The target is the LuxR C-terminal-related transcriptional regulator from Priestia, possibly a single domain of it.

Target sequence: MDQKEELLIGIENVLCLASDLVKEVDRLERVEEECKFLKEQLFLHQFTEPERKVFTLALDGHSVSEMEKILFKGRSTIKKQRQSIMRKLQVSSMQEAIQKMREICSNMYSENGIFSYESRRDFI

Starting design, a nanobody, with residues in both chains numbered sequentially from the first one shown: QVQLVESGGGLVQPGGSLRLSCAASGSSFRFALMGWYRQAPGEQRESVASMFDTGDSDYADSVKGRFTISRDNAKNTVALQMNSLKPEDTAVYYCHATTPRRGVRLDYWGQGTQVTVSS

Computed backbone of the complex, before any changes:
Amino acid sequence: MDQKEELLIGIENVLCLASDLVKEVDRLERVEEECKFLKEQLFLHQFTEPERKVFTLALDGHSVSEMEKILFKGRSTIKKQRQSIMRKLQVSSMQEAIQKMREICSNMYSENGIFSYESRRDFI
Amino acid sequence: QVQLVESGGGLVQPGGSLRLSCAASGSSFRFALMGWYRQAPGEQRESVASMFDTGDSDYADSVKGRFTISRDNAKNTVALQMNSLKPEDTAVYYCHATTPRRGVRLDYWGQGTQVTVSS
């Protein structure tokens, strides 16, 4: 086997390694998404099931009219759920409620661990 | 490119059953909401059933007890088991999915699959 063939095999091995690294990055992104989902579920635990559904749709940017169609509930029922969420979080709008969830979920590690997600990012 | 691909539609007699299936290709995103809509000729598209990624489901009154929605979050699939079919269930059924990934709501729709309930 000549040196050209050995070089070509080496190049193919490097390309296979790069492909494996891309797959590992994709796997880590999925793990990160699952962690984000679990943090959000922990935050939402303080709400009833109807409140969690309304909050999730609001986070997605659904209008009240769209929520009526998806949840099969009247407008007044959905508005009552929104008011209950705002009361429990002591905020005056659903936008503030969404922002509060984002702030709390970003800092969850600092309340329960040695370092926070925010502190780790800042350190880097 | 994310694509939703429906299957399982067809012609069935009243009282029969069909199972619709929908798979998302081209993405590993977790969809916050997956569901089914239908549109009969000359009518507006209406929501039939939906399921959150938590497993919580919601159904139109007209299909409660007859239809069952299920999803597999790992495979990004959603299915609709339709039992005790009636002629008024005849419609094009569309798969729908949403995700607020990256802070922007993204809506995905399938091309639709025809369900016809007729003797």

Every structure and every outcome described here was computed; nothing was measured in an assay.

The first candidate carried two substitutions, Thr54His in CDR2 and Arg105Leu in CDR3. In the starting design, Thr54 made only slight contact with the target's Gln41, while Arg105 lay against the target's Asp60 and His62 and formed a salt bridge with its Glu66. When both substitutions were introduced, the complex with the target was predicted to be weaker, so the starting design remained the running best. No reliable pose was predicted, so the new contacts are unknown. Leucine has no charge to pair with Glu66, which probably contributed.

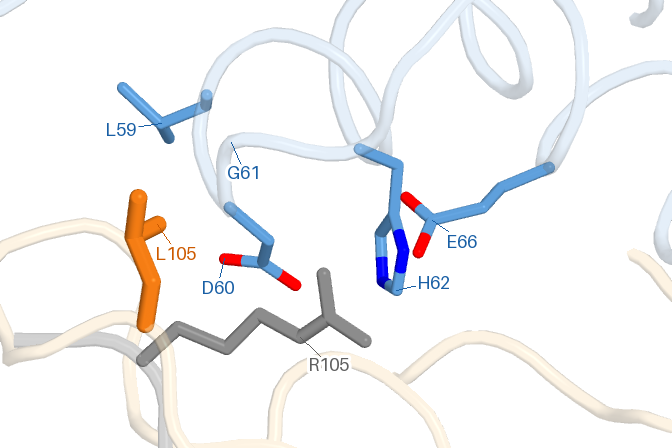
Arg105Leu near the target's Leu59, Asp60, Gly61, His62 and Glu66, with the old side chain in gray, the new one in orange and the target's residues in blue. In every panel, a dashed line is a polar contact in that particular model; the description keeps to bonds found in a majority of the models.

The next candidate combined Asp56Tyr in CDR2 with Arg105Thr. Asp56 rested against the target's Glu49 and Lys53, its negative charge uncomfortably close to that of Glu49; Arg105 had the contacts already described. Engagement of the target by the Asp56Tyr, Arg105Thr variant was predicted to wane severely, and the running best was unchanged. The pose was again too uncertain to read. Threonine, like leucine, cannot replace arginine's positive charge opposite Glu66, a likely part of the loss, though the share due to Asp56Tyr is unknown.

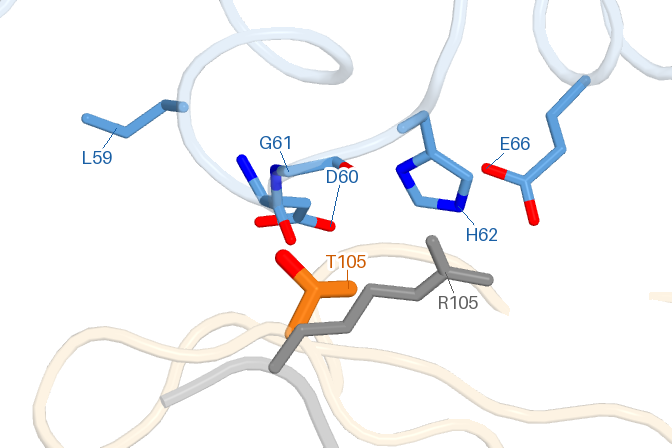
Arg105Thr, laid onto the earlier design's pose, near the target's Leu59, Asp60, Gly61, His62 and Glu66.

Another candidate paired Ala32Gly in CDR1 with Arg105Asn. Ala32 only grazed the target's Asp60, whereas Arg105 still held Glu66. In terms of binding the target, the two substitutions presumably made the binder inferior to the running best, which was kept. No trustworthy pose emerged. Asparagine is polar but neutral, so the missing charge at position 105 is again the simplest inference, with glycine's contribution unresolved.

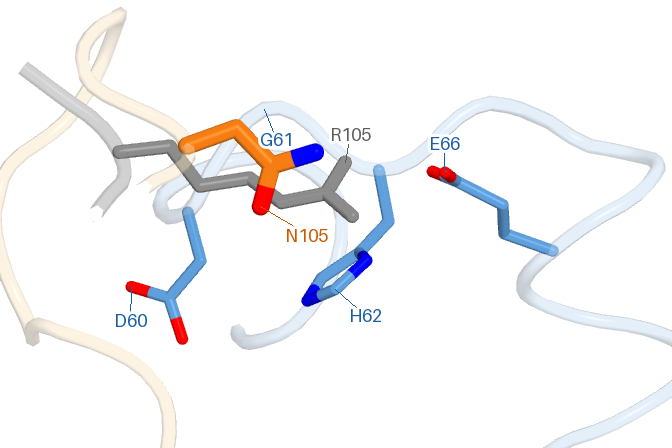
Arg105Asn near the target's Asp60, Gly61, His62 and Glu66.

Two CDR2 positions changed together in the following candidate: Phe52Tyr and Asp58Tyr. Phe52 was packed among the target's Lys53, Thr56, Leu57 and Leu71. Asp58 touched Lys53, Leu71 and Phe72 of the target and formed a salt bridge with Lys53. When both tyrosines were introduced, the complex with the target was predicted to be far weaker, and the running best stood. The new arrangement could not be modelled with confidence. Tyrosine adds a polar hydroxyl at position 52 and much more bulk at position 58; either may have been poorly tolerated.

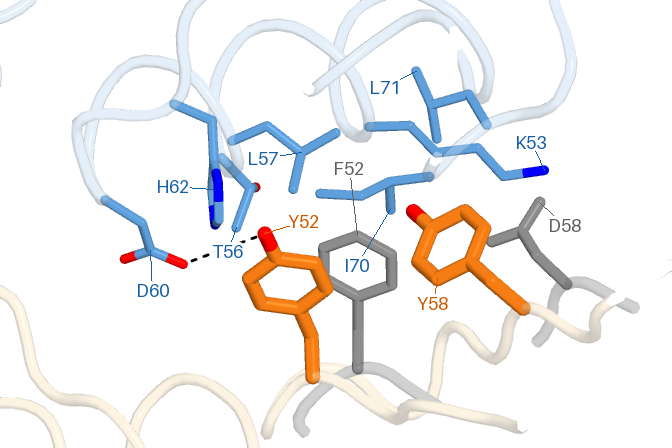
Phe52Tyr and Asp58Tyr near the target's Lys53, Thr56, Leu57, Asp60, His62, Ile70 and Leu71.

Next came Asp56Asn with Ser57Arg, neighbors in CDR2. Asp56 lay between the target's Glu49 and Lys53, and Ser57 only skimmed Lys53. Engagement of the target by this variant was predicted to wane markedly, leaving the running best in place. The predicted pose was not dependable. Relieving the like charges of Asp56 and Glu49 did not rescue the design. The new arginine would have brought a positive charge towards Lys53, which also carries one, and repulsion there is a reasonable suspect.

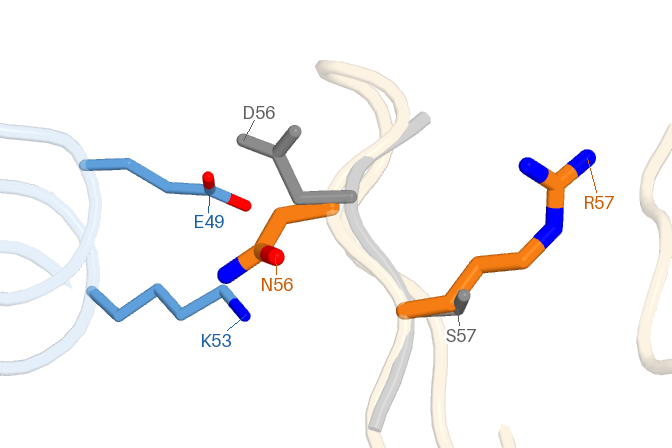
Asp56Asn and Ser57Arg, laid onto the earlier design's pose, near the target's Glu49 and Lys53.

The next candidate had a single substitution, Pro100Ser in CDR3. Pro100 packed against the target's Asp60. In terms of binding the target, Pro100Ser presumably made the binder superior to the running best, and it was carried forward. Ser100 still packed against Asp60, so the listed contacts do not account for the gain. Serine's polarity may suit an acidic neighbor better than proline does.

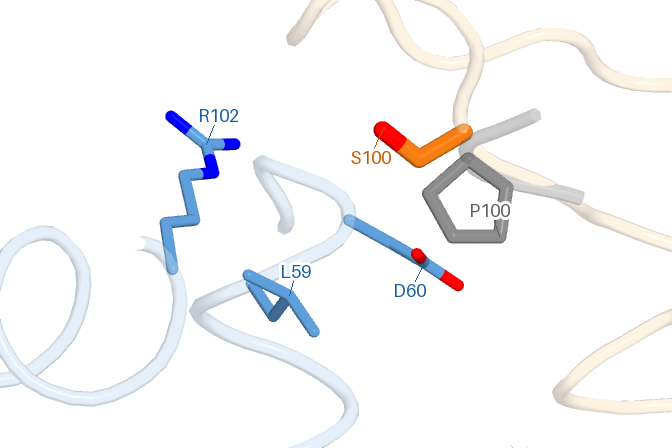
Pro100Ser near the target's Leu59, Asp60 and Arg102.

On that background, Asp58Asn in CDR2 was joined by Thr99Gly in CDR3. Asp58 held the target's Lys53 through a salt bridge and touched Leu71 and Phe72; Thr99 made marginal contact with Asp60. When the pair was introduced, the complex with the target was predicted to be tighter, and both substitutions were carried forward. Asn58 replaced the salt bridge with a hydrogen bond to Lys53 and still packed on Lys53 and Phe72. Gly99 touched Asp60 as lightly as before, while Ser100 gained a hydrogen bond to Asp60. That new bond may have helped, but the two substitutions cannot be credited separately.

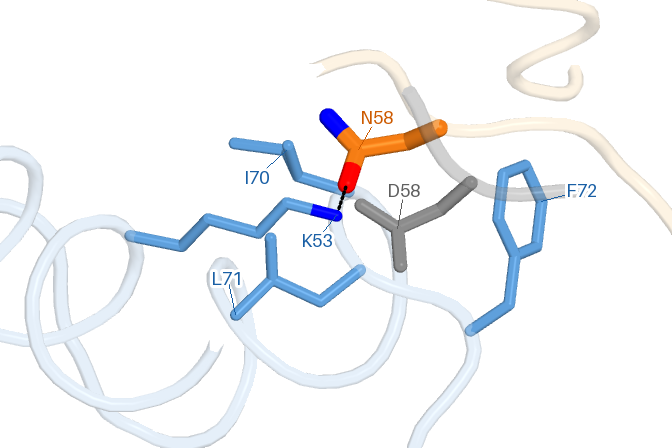
Asp58Asn near the target's Lys53, Ile70, Leu71 and Phe72.

Then Arg30Tyr in CDR1 was tried with Ser100Pro, which restored the original residue at position 100. Arg30 formed a salt bridge with the target's Glu34 and packed on its Phe37; Ser100 now made hydrogen bonds to Asp60 through both backbone and side chain. Engagement of the target by this variant was predicted to wane, so neither change was kept. Tyr30 still packed on Glu34 and Phe37 but without the salt bridge, and Pro100 hardly reached Asp60. The binder's Arg101 gained a salt bridge with the target's Glu40 and packed on Leu59, evidently too little to compensate for the lost polar contacts.

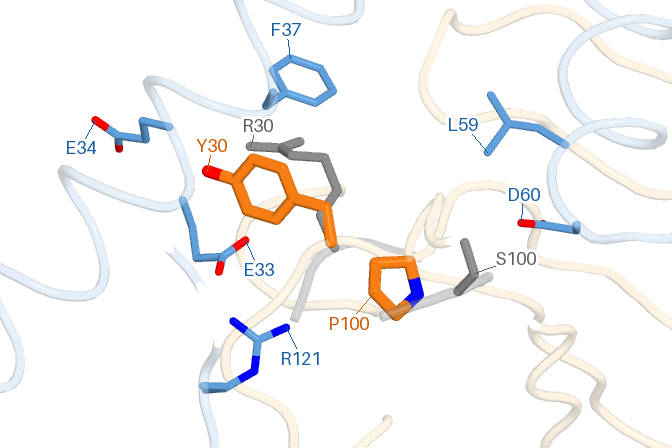
Arg30Tyr and Ser100Pro near the target's Glu33, Glu34, Phe37, Leu59, Asp60 and Arg121.

A further candidate carried Ser28Phe in CDR1 and Ser57Ala in CDR2. Ser28 packed on the target's Glu29, and Ser57 made a hydrogen bond to Lys53 through its backbone. In terms of binding the target, these substitutions presumably made the binder inferior to the running best, which was retained. The whole pose shifted: neither new residue kept a steady contact, and the binder's Arg30 lost both Glu34 and Phe37. New hydrogen bonds from Ser47, Ser50 and Thr98 did not offset this. A large, greasy phenylalanine in place of a small polar serine may have disturbed the fit, but Ser57Ala cannot be excluded.

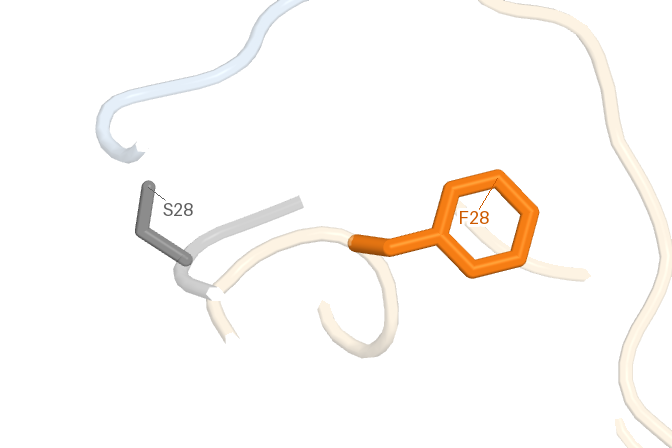
Ser28Phe, with the old binder laid onto the new pose and no target residue close enough to be drawn.

Positions 30 and 100 changed together again in the next candidate, as Arg30Gly and Ser100Phe. Arg30 still bridged to the target's Glu34, and Ser100 was still hydrogen-bonded to Asp60. When both were introduced, the complex with the target was predicted to be weaker, and the running best stayed as it was. The pose moved. Gly30 only brushed the target's Phe123, while Phe100 packed on Asp60 and Asp122 and formed a backbone-to-backbone hydrogen bond with Asp122. Glycine has no side chain with which to hold Glu34, a probable part of the cost.

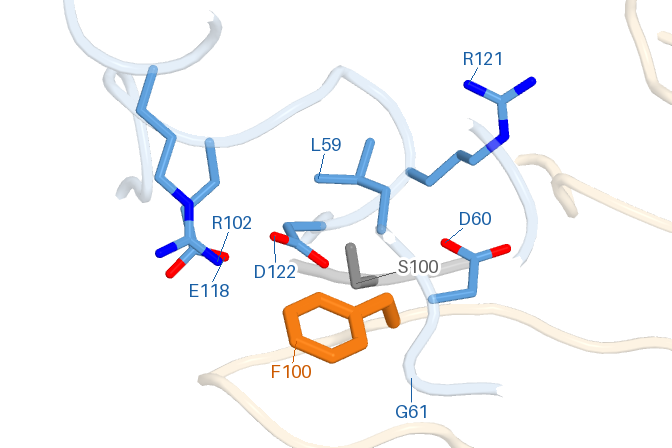
Ser100Phe near the target's Leu59, Asp60, Gly61, Arg102, Glu118, Arg121 and Asp122.

Leu33Phe in CDR1 and Thr98Ile in CDR3 came next. Leu33 packed on the target's Ile70, and Thr98 on its His62. Engagement of the target by this variant was predicted to wane drastically, and the running best was retained. The new contacts could not be placed reliably. Both replacements are bulkier than the originals, so crowding is possible, though nothing shows which one did the harm.

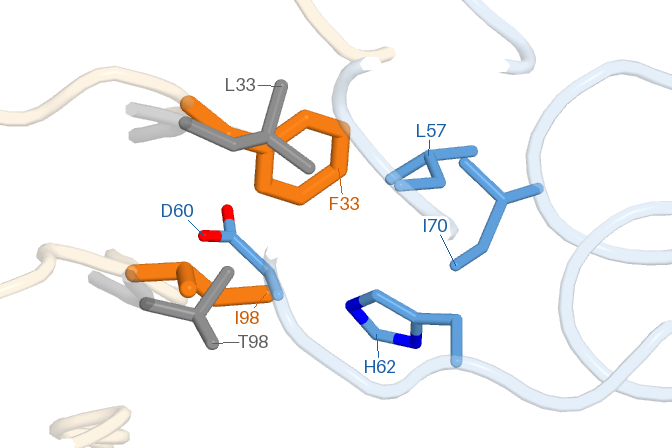
Leu33Phe and Thr98Ile near the target's Leu57, Asp60, His62 and Ile70.

The following candidate held Ser28Asn and Arg105Ser. Ser28 packed on the target's Glu29; Arg105 touched His62 and formed its salt bridge with Glu66. In terms of binding the target, the pair presumably made the binder inferior to the running best, and neither was adopted. Asn28 now packed on the target's own Arg30. Ser105 made a hydrogen bond to the backbone of Asp60 but lost Glu66, and Ser100 no longer packed on Asp60. One new hydrogen bond probably did not repay the lost charge pairing.

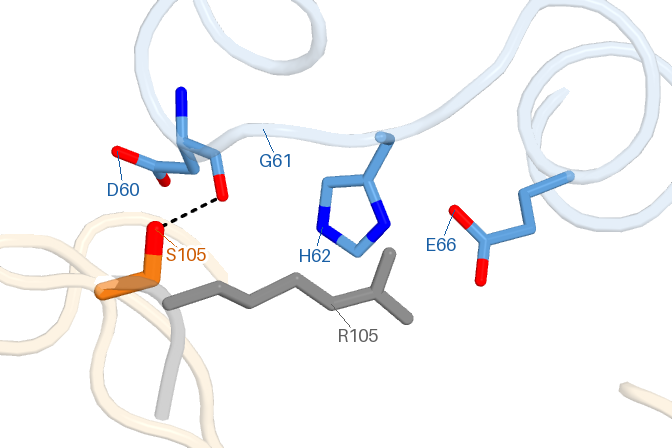
Arg105Ser near the target's Asp60, Gly61, His62 and Glu66.

Ser50Val in CDR2 and Arg102His in CDR3 were then combined. Ser50 scarcely met the target's Ile70, while Arg102 formed a salt bridge with Glu118 and packed on Ser119. When they were introduced, the complex with the target was predicted to be much weaker, and the running best held. Val50 did pack on Ile70, and Asn58 gained a hydrogen bond to the backbone of Leu71. His102, however, kept only a backbone-to-backbone hydrogen bond, with Asp122, and Thr98 lost His62. The missing salt bridge with Glu118 is a plausible cause, but not an isolated one.

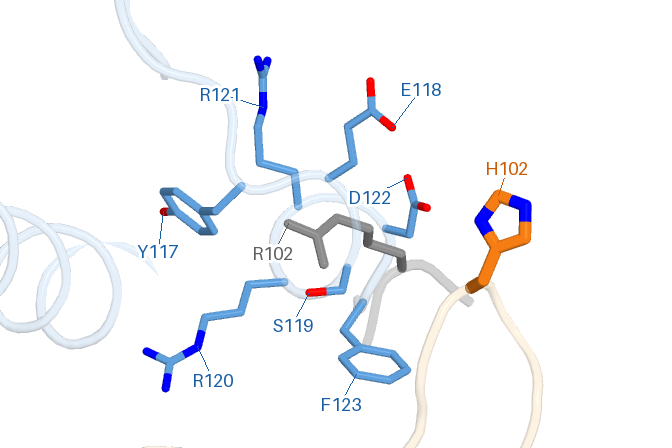
Arg102His near the target's Tyr117, Glu118, Ser119, Arg120, Arg121, Asp122 and Phe123.

The next candidate brought together Thr54Asn and Asp56Glu, both in CDR2. Thr54 packed on the target's Gln41. Asp56 sat close to the like-charged Glu49 but also formed a salt bridge with Arg52. Engagement of the target by this variant was predicted to intensify, and both substitutions were carried forward. Asn54 made a hydrogen bond to Gln41, while Glu56 reproduced the contacts of Asp56, salt bridge included. The new hydrogen bond is the clearest visible change, though the separate effects were not tested.

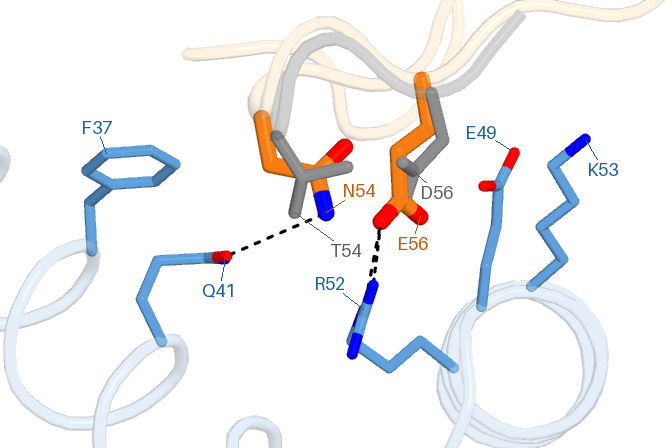
Thr54Asn and Asp56Glu near the target's Phe37, Gln41, Glu49, Arg52 and Lys53.

Asn54Lys was next tried with Arg105Val. Asn54 had its hydrogen bond to the target's Gln41, and Arg105 again packed on Asp60 and His62 while bridging to Glu66. In terms of binding the target, the two presumably made the binder far inferior to the running best, which was kept. No pose could be trusted. Valine, being neutral and greasy, cannot pair with Glu66, a likely contributor; the effect of Lys54 remains unclear.

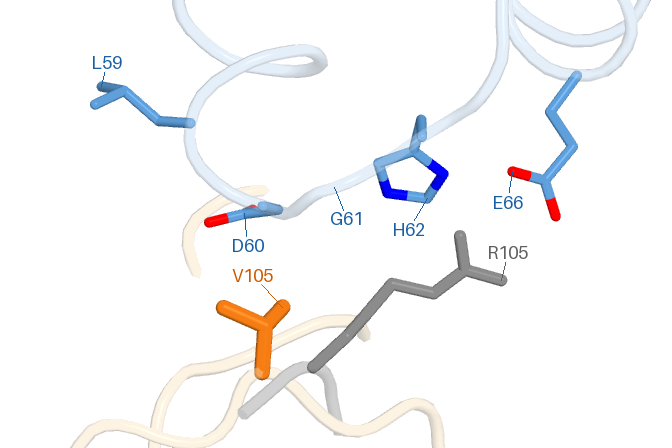
Arg105Val, laid onto the earlier design's pose, near the target's Leu59, Asp60, Gly61, His62 and Glu66.

Another CDR2 pair followed, Asp53Thr and Asn54Asp. Asp53 packed on the target's Phe37, beside Asn54 with its hydrogen bond to Gln41. When both were introduced, the complex with the target was predicted to be weaker, and the running best did not change. Thr53 still packed on Phe37, and Arg105 gained a hydrogen bond to the backbone of Gly61. Asp54, however, made only faint contact with Gln41 and Arg52. Losing the hydrogen bond to Gln41 probably mattered, although Asp53Thr may also have contributed.

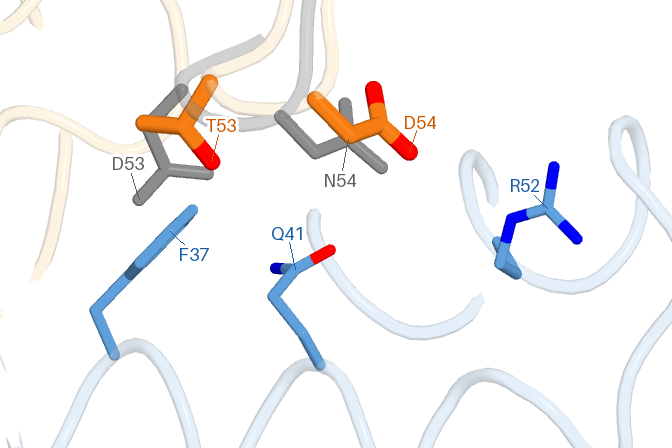
Asp53Thr and Asn54Asp near the target's Phe37, Gln41 and Arg52.

Position 54 was then changed alone, by Asn54Ile. Asn54 entered with its hydrogen bond to the target's Gln41 intact. Engagement of the target by the Asn54Ile variant was predicted to wane, and asparagine was kept. Ile54 packed on Phe37, Gln41 and Arg52, a broader set of contacts, but its hydrocarbon side chain cannot form a hydrogen bond. Here the loss belongs to this position alone, and polarity seems to have outweighed added packing.

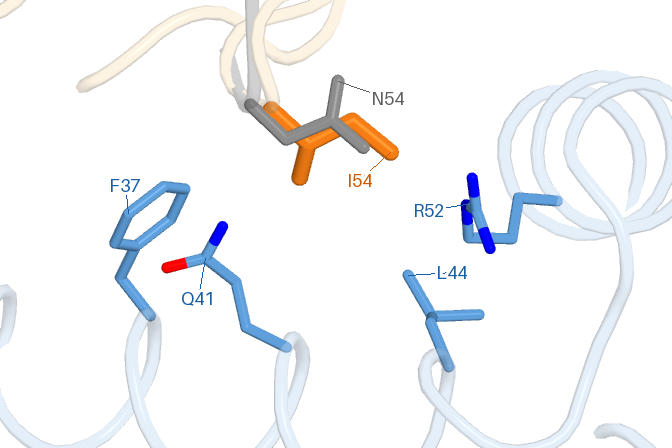
Asn54Ile near the target's Phe37, Gln41, Leu44 and Arg52.

Ser50Asp and Glu56Tyr, both in CDR2, formed the next candidate. Ser50 barely met the target's Ile70; Glu56 lay against Glu49 and bridged to Arg52. In terms of binding the target, they presumably made the binder greatly inferior to the running best, and neither was adopted. Asp50 packed on Ile70. Tyr56 packed on Glu49, Arg52 and Lys53 and made a hydrogen bond to Arg52, but Ser100 lost a hydrogen bond to Asp60. A charged aspartate against greasy Ile70 is one likely problem; the exchange of a salt bridge for a hydrogen bond at position 56 may be another.

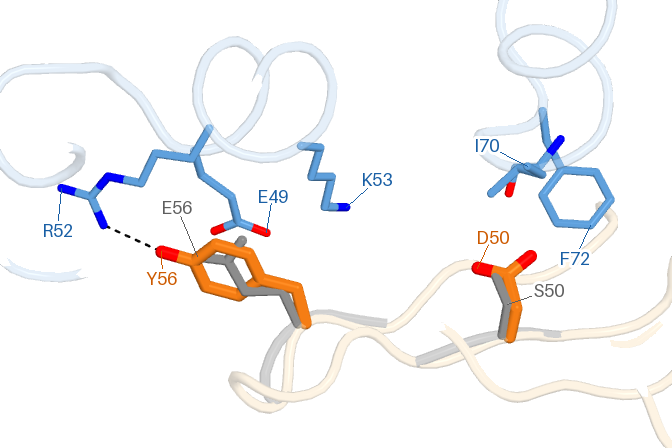
Ser50Asp and Glu56Tyr near the target's Glu49, Arg52, Lys53, Ile70 and Phe72.

The overall best was therefore the design carrying Pro100Ser, Asp58Asn, Thr99Gly, Thr54Asn and Asp56Glu, predicted to bind far better than the starting design.

Final design: QVQLVESGGGLVQPGGSLRLSCAASGSSFRFALMGWYRQAPGEQRESVASMFDNGESNYADSVKGRFTISRDNAKNTVALQMNSLKPEDTAVYYCHATGSRRGVRLDYWGQGTQVTVSS

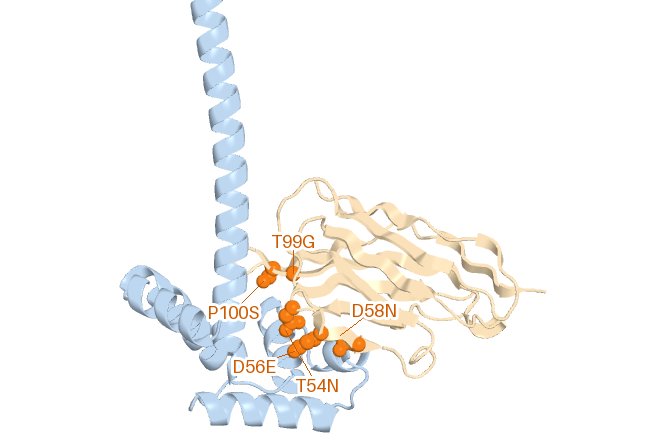
The whole final complex, with the target in pale blue, the binder in pale orange and the side chains that differ from the start as orange spheres.

For this target, the predictions favor a binder that matches charge with charge around a greasy center. Position 105 wants arginine, opposite Glu66: leucine, threonine, asparagine, serine and valine all accompanied losses, though never alone. Arg30, facing Glu34, and Arg102, facing Glu118, also appear worth keeping, with the same reservation.

In CDR2, position 54 favors asparagine, which can hydrogen-bond to Gln41; isoleucine alone was predicted to be worse. Position 56 favors an acid that can bridge to Arg52, despite nearby Glu49; tyrosine and asparagine appeared only in weaker combinations. Position 58 accepted asparagine, which keeps hold of Lys53, whereas tyrosine there accompanied a large loss.

In CDR3, position 100 favors small, polar serine beside Asp60. Proline was worse in the direct comparison, and phenylalanine fared poorly alongside another change. Phe52 and Leu33 supply greasy contacts to the target's Leu57, Leu71 and Ile70, and the one bulkier or more polar replacement tried at each came with a large predicted loss. What to avoid, then, is giving up a charged or hydrogen-bonding partner for extra packing, adding positive charge near Lys53, or placing a charge against Ile70; the last two rest on paired changes and remain tentative.